# Tuning a minibinder against methyltransferase H

The target is ribosomal RNA large subunit methyltransferase H from Deinococcus deserti.

Target sequence: MRLHLITVGEPKLTYARLGWEEYEKRLRRYHKLQVTRVSGRTQAQESEAVRRAAGKAPLVLLDPRGRQFSSPDLSAYLDAQAVGGVGELAFAIGGPDGHTDELRSSAHLLWGLGQLTLPHDLAMVVLVEALYRASTISAGEPYHR

Starting binder sequence: RKVFRTKVRNAKGELLDLKVVVAKINESEVYVNAVADRDLLAEAFHSDPGEAVRLVLEKIRQQ

Backbone model:
Amino acid sequence: MRLHLITVGEPKLTYARLGWEEYEKRLRRYHKLQVTRVSGRTQAQESEAVRRAAGKAPLVLLDPRGRQFSSPDLSAYLDAQAVGGVGELAFAIGGPDGHTDELRSSAHLLWGLGQLTLPHDLAMVVLVEALYRASTISAGEPYHR
Amino acid sequence: RKVFRTKVRNAKGELLDLKVVVAKINESEVYVNAVADRDLLAEAFHSDPGEAVRLVLEKIRQQ
Repeated sequence: MRLHLITVGEPKLTYARLGWEEYEKRLRRYHKLQVTRVSGRTQAQESEAVRRAAGKAPLVLLDPRGRQFSSPDLSAYLDAQAVGGVGELAFAIGGPDGHTDELRSSAHLLWGLGQLTLPHDLAMVVLVEALYRASTISAGEPYHR
Repeated sequence: RKVFRTKVRNAKGELLDLKVVVAKINESEVYVNAVADRDLLAEAFHSDPGEAVRLVLEKIRQQ
């Protein structure tokens, strides 16, 4: 299954650029990976760019009010998509103002990384690490304890 | 997890050949999806597997 990571902007701080790079590399061991950086001057422009980048693929939006997963739960969710024959699954992280209501309503799933507020840079690193960790569980590899 | 095929007629009168996945997510939830021709047509999370399947199929009948 292809994973399409769509981000409003890209990691700015050195730790986040390096963290994204590390886990992106690891995640490519399990999936074909596409990364699309989008931008916009307004929340509406950002959300439209996300929607266009996702195309017909099922879209998981990162949103603080979304469903939360444990790492095994996320693994089971990803496995169910692949087993069902879904060819591509898109994940989107928004800008500082989040997503429009229109984009949220059209998404296949809203995913909350947790109850804490995270800076945008850190949230991007958490996204790729979470997907990597879930993929190691699906593969039976000993990374997840 | 369980995988099966079934056919459902939607509101447009189209007969759809579905691949259905039933996956236990955790101790309290099941996830179900239904795919036709690589297109995800419906999905649901529920505490009861039978109810999750019913919800997914009903969503497709309404399409």

All structures here are computed, and each verdict on binding comes from scoring those models, not from measurement.

## Ile25 to Tyr

What happens when Ile25, on the binder's second strand, becomes Tyr?

Prediction: The variant is far inferior to the starting design by the score. Ile rests against the target's helical Asp73, Ala76 and Tyr77, whereas Tyr keeps only Asp73 and reaches Phe69. Binder Asn26 also loses its hydrogen bond to target Asp73, and binder Tyr31 its packing against target Gln81. The ring probably unsettles its neighbors.

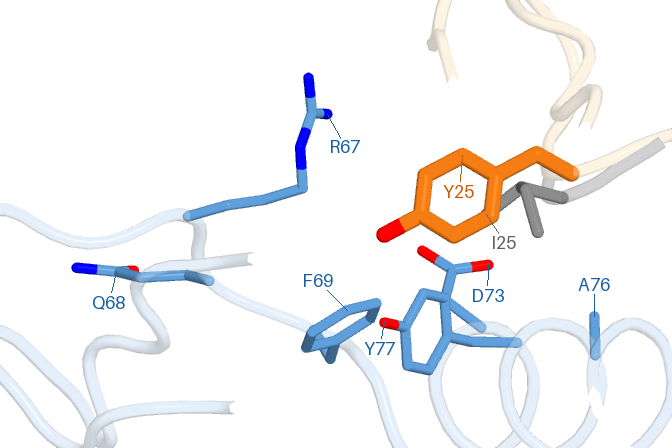
Ile25 to Tyr near target Phe69, Asp73, Ala76 and Tyr77, with the old side chain gray, the new one orange and target residues blue. The close-ups each come from a single predicted structure, whose polar contacts are dashed; the text follows the consensus of the predictions, so the two can differ.

## Val21 to Phe

How does Phe fare in place of Val21, on the same strand?

Prediction: Predicted affinity decreases sharply. Val nestles against Ala80 and Val83 of the target helix, but with Phe no reliable complex emerges. Crowding is a plausible cause, though there are no dependable contacts to confirm it.

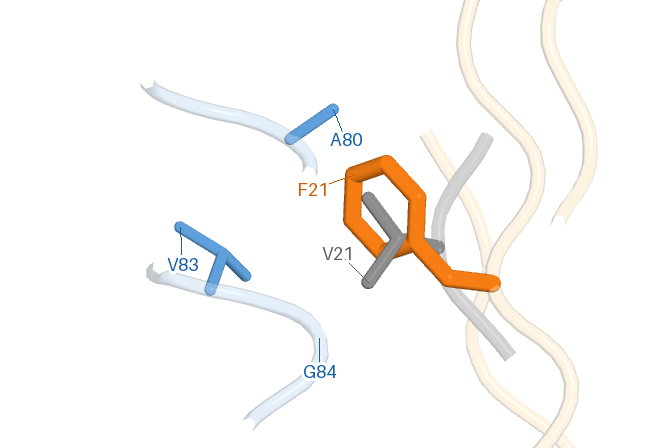
Val21 to Phe beside target Ala80, Val83 and Gly84.

## Val21 to Ala

What about Ala at binder position 21?

Prediction: It comes out behind. Ala only grazes target Ala80 and Gly84, and binder Asn33 loses its hydrogen bond to the Ala80 backbone. A lone methyl group seems too small to replace Val's packing.

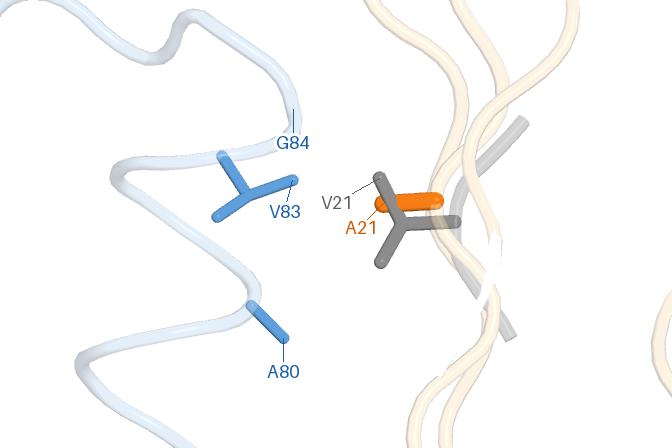
Ala replacing Val21, with target Ala80, Val83 and Gly84.

## Arg1 to Met

What follows from changing Arg1, in the binder's opening loop, to Met?

Prediction: Predicted affinity increases, and this variant becomes the current lead. Arg forms a salt bridge with target Asp79 and touches Val83. Met gives up the bridge but lies along Asp79, Ala80 and Val83. Covering this partly nonpolar helix face may be worth more than an ion pair, which has to compete with water.

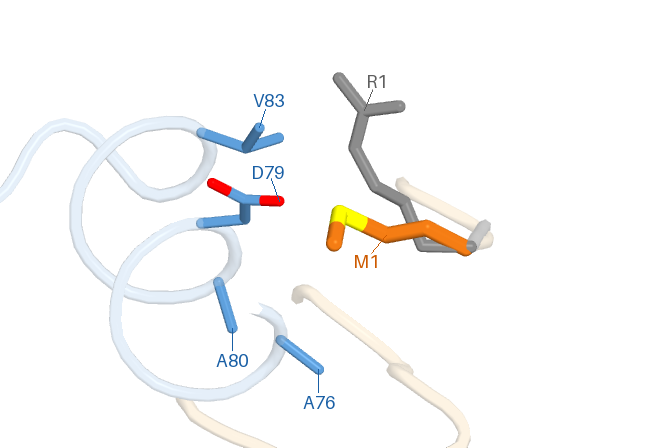
Arg1 to Met near target Asp79, Ala80 and Val83.

## Arg38 to Lys

Does it matter whether the binder's loop residue Arg38 becomes Lys?

Prediction: The variant is level with the current lead, so Arg stays. Both side chains are positive, and both merely brush the target's Gly85, Val86 and Gly87 loop.

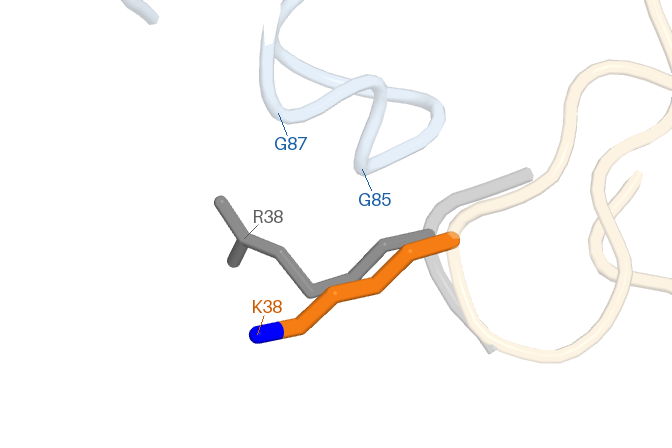
Arg38 to Lys beside target Gly85 and Gly87.

## Val21 to Phe

With Met1 in place, how does the binder take Val21 to Phe?

Prediction: It falls far behind the current lead. Once more, Val's fit against target Ala80 and Val83 gives way to a complex that cannot be modelled reliably. Met1 does not rescue this mutation.

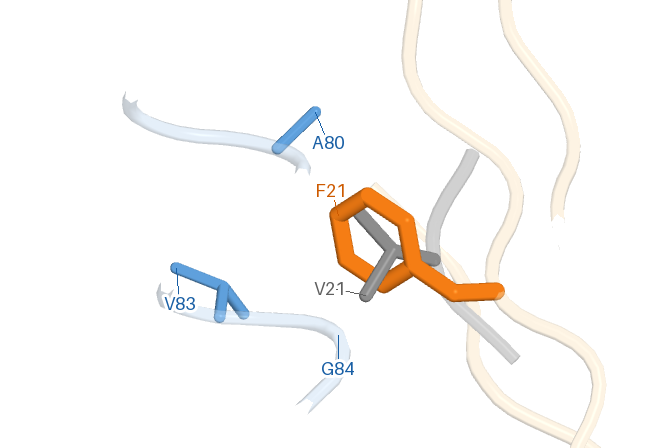
Phe replacing Val21, with target Ala80, Val83 and Gly84.

## Lys19 to Asn

What does Asn do in place of Lys19, on the binder's second strand?

Prediction: Predicted affinity is essentially unchanged, and Lys stays. Lys hydrogen-bonds to the backbone of target Val83 and leans on Gly84, while Asn hydrogen-bonds to the backbone of both. A neutral donor apparently serves as well as a charged one.

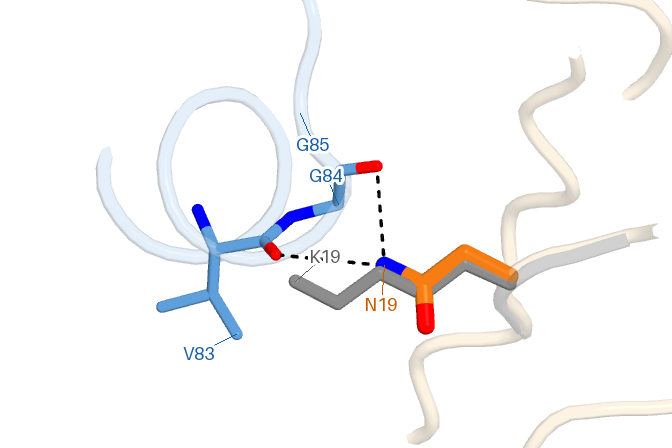
Lys19 to Asn near target Val83, Gly84 and Gly85.

## Glu43 to Ser

How does the design respond when Glu43, on its fourth strand, becomes Ser?

Prediction: The variant is superior by the score and takes over as the current lead, carrying Met1 and Ser43. Glu skims target Tyr77, Gln81, His108 and Leu109, while Ser skims only His108. Binder Asn33 gains a hydrogen bond to target Gln81. Removing a long, charged side chain with no firm partner may let the neighboring polar groups pair up.

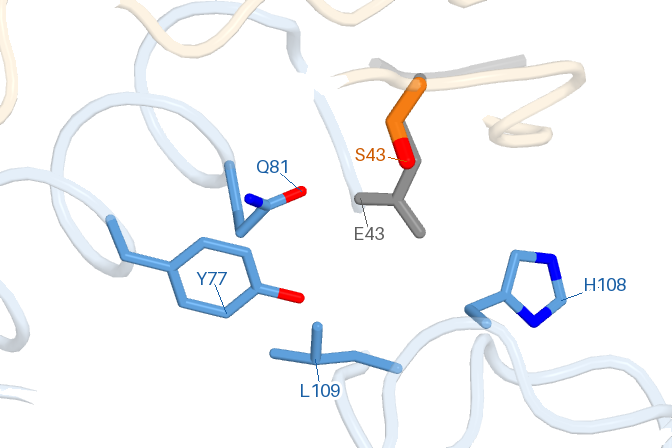
Glu43 to Ser among target Tyr77, Gln81, His108 and Leu109.

## Phe45 to Lys

What if Phe45, also on the fourth strand, becomes Lys?

Prediction: The result is far inferior by the score. Phe sits among target Arg67, Phe69, Tyr77 and Leu109, whereas Lys yields no trustworthy binding arrangement. This largely aromatic and nonpolar patch likely suits a ring much better than a positive charge, especially beside Arg67.

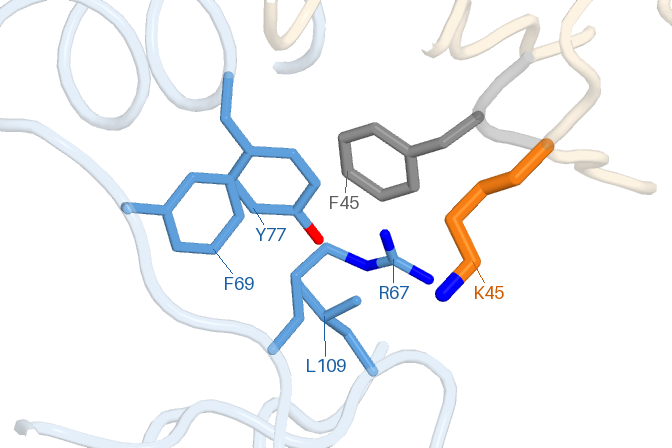
Phe45 to Lys among target Arg67, Phe69, Tyr77 and Leu109.

## Arg38 to Lys

How does Arg38 to Lys fare in the binder that carries Ser43?

Prediction: Again it is neither ahead nor behind, and Arg remains. Either residue makes only glancing contact with target Gly85, Val86 and Gly87, so little seems to depend on the choice.

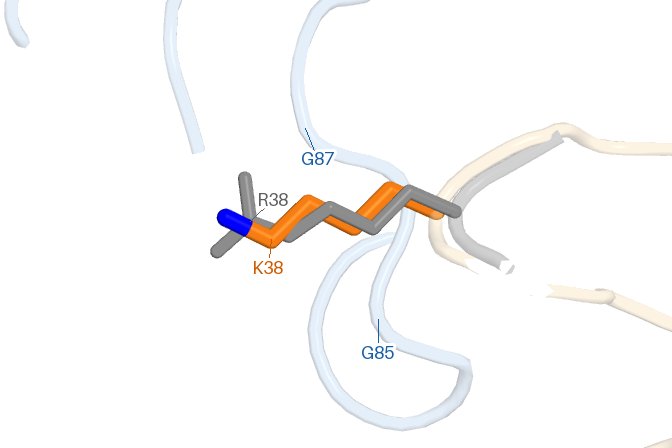
Lys replacing Arg38, with target Gly85 and Gly87.

## Ile25 to Phe

What does Phe bring to binder position 25?

Prediction: Predicted affinity decreases. Phe keeps target Asp73 but trades Ala76 and Tyr77 for Arg67 and Phe69, and binder Asn26 loses its hold on Asp73. Tyr behaves similarly, which suggests that the ring itself, with or without a hydroxyl, fits the helix less well than Ile.

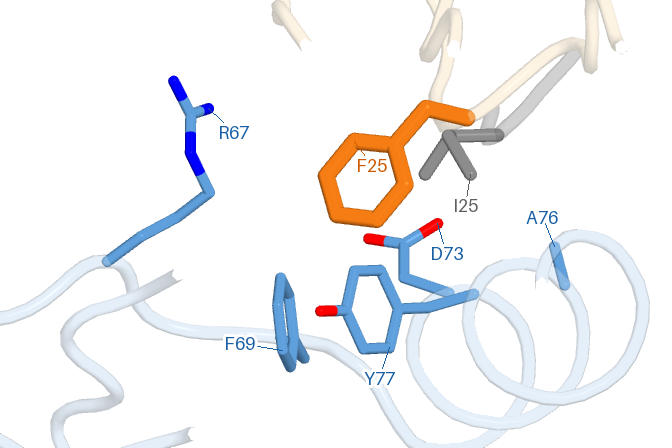
Ile25 to Phe near target Arg67, Phe69, Asp73, Ala76 and Tyr77.

## Leu15 to Glu

What is the effect of turning Leu15, on the binder's second strand, into Glu?

Prediction: The score is about the same, and Leu is kept. Neither residue engages the target consistently, which probably explains why so large a chemical change hardly registers.

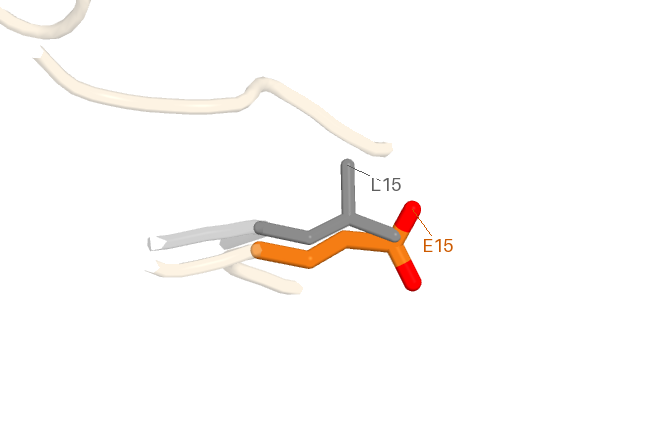
Leu15 to Glu, with no target residue close enough to be drawn.

## Tyr31 to Leu

How does Leu compare with Tyr31, on the binder's third strand?

Prediction: Leu comes out far behind. Tyr spans target Tyr77, Ala80 and Gln81 and hydrogen-bonds to Gln81, but Leu retains only Tyr77. Binder Ile25 also loses touch with Tyr77, and binder Asn33 loses its bond to the Ala80 backbone. Both the broad ring and its hydroxyl may matter, since this mutation removes them together.

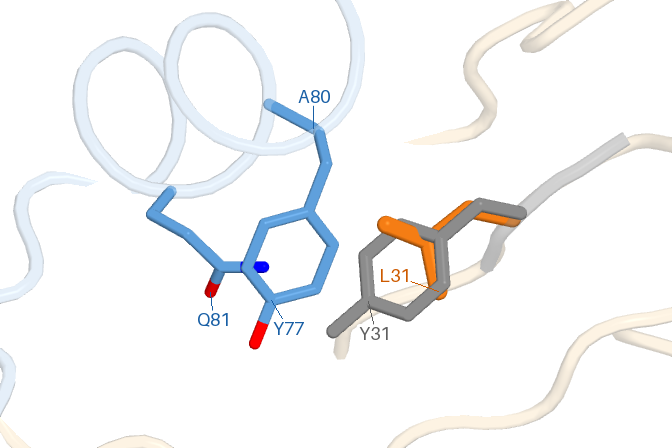
Tyr31 to Leu against target Tyr77, Ala80 and Gln81.

## Leu40 to Ser

What happens if Leu40, on the binder's fourth strand, becomes Ser?

Prediction: There is a large decrease in predicted affinity. Leu contacts target loop residues Pro58 and His108, while Ser reaches only Pro58. The bond from binder Asn33 to the target's Ala80 backbone disappears too. Leu's nonpolar bulk probably braces this side of the interface.

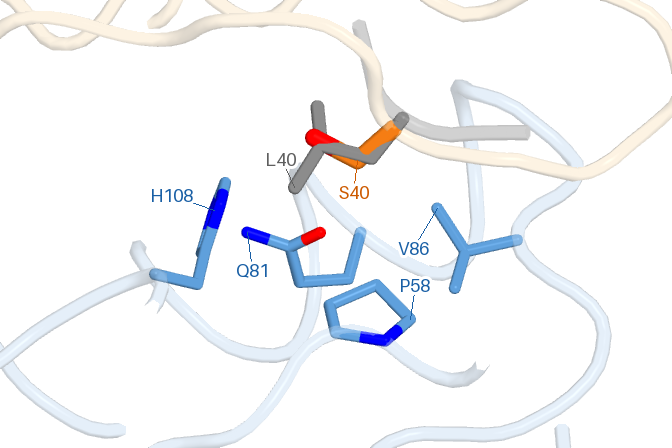
Leu40 to Ser near target Pro58 and His108.

## Val21 to Ile

How does the binder fare with Ile in place of Val21?

Prediction: The variant is inferior by the score. Ile keeps target Ala80 and Val83 and adds Gly84, yet binder Asn33 loses its bond to the Ala80 backbone. With Ala and Phe also behind, this site appears closely matched to Val's size.

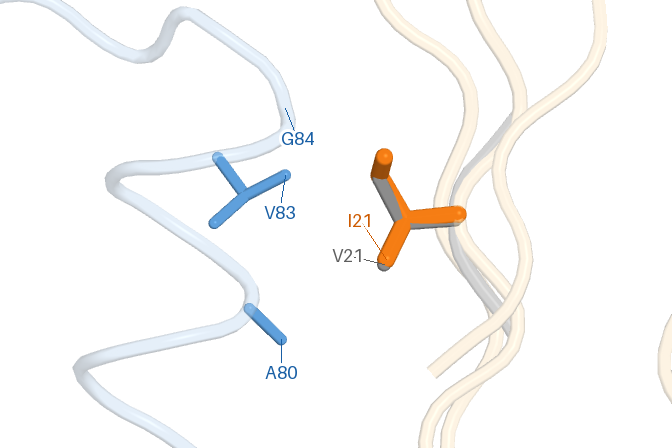
Val21 to Ile beside target Ala80, Val83 and Gly84.

## Asp39 to Glu

Does anything change when Asp39, on the binder's fourth strand, becomes Glu?

Prediction: Predicted affinity holds steady, and Asp stays. The charge is preserved, and neither side chain has a lasting contact with the target.

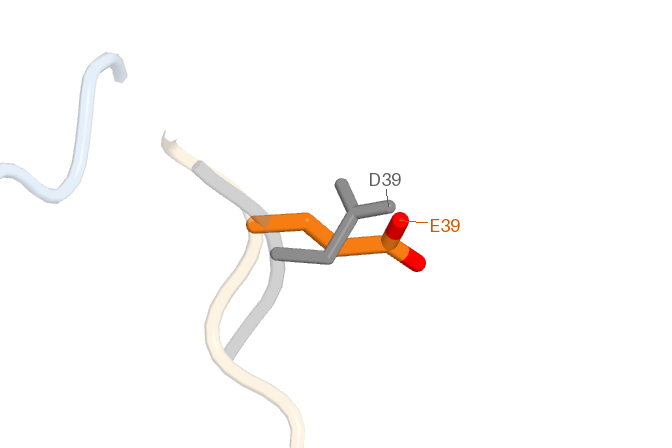
Asp39 to Glu, with no target residue near enough to be shown.

## Lys19 to Glu

What does Glu do at binder position 19?

Prediction: It comes out behind the current lead. The hydrogen bond to the target's Val83 backbone is lost, and Glu only grazes Val83 and Gly84. Unlike Lys or Asn, its charged side chain cannot donate a hydrogen bond, a likely handicap near the backbone carbonyls at a helix end.

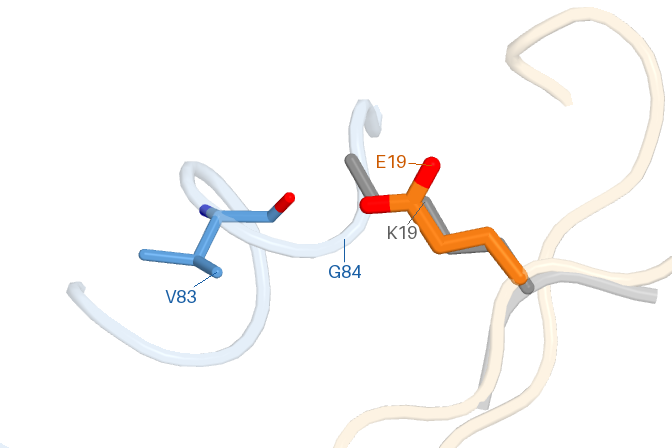
Lys19 to Glu beside target Val83 and Gly84.

## The resulting design

The best design carries Arg1 to Met and Glu43 to Ser. It is far superior to the starting binder by the score, and its interface is modelled with confidence.

Final binder sequence: MKVFRTKVRNAKGELLDLKVVVAKINESEVYVNAVADRDLLASAFHSDPGEAVRLVLEKIRQQ

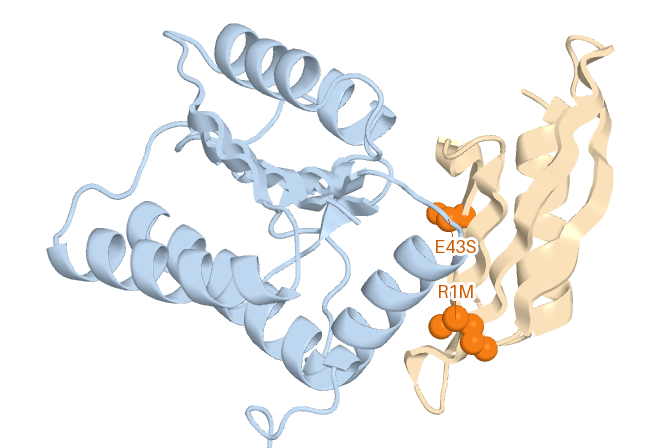
The whole final complex, with the target pale blue, the binder pale orange and the changed side chains, Met1 and Ser43, as orange spheres.

## What this target wants from a binder

The predictions favor a close fit along the target helix from Asp73 to Gly84. On the binder, that means Met over Arg at position 1, compact Val at 21, branched Ile at 25, Tyr at 31 and a hydrogen-bond donor such as Lys or Asn at 19. Beside the helix, they favor aromatic Phe45 against target Phe69, Tyr77 and Leu109, nonpolar Leu40 against target Pro58 and His108, and small Ser over Glu at binder position 43.

Several modelled losses coincide with broken hydrogen bonds from binder Asn26 to target Asp73, or from binder Asn33 to target Ala80. These look worth preserving, although neither Asn is itself mutated.

The predictions disfavor rings at binder positions 21 and 25, resizing Val21, Glu at 19, Leu at 31, Ser at 40 and Lys at 45. Positions 15, 38 and 39 tolerate the mutations tried, with no predicted gain.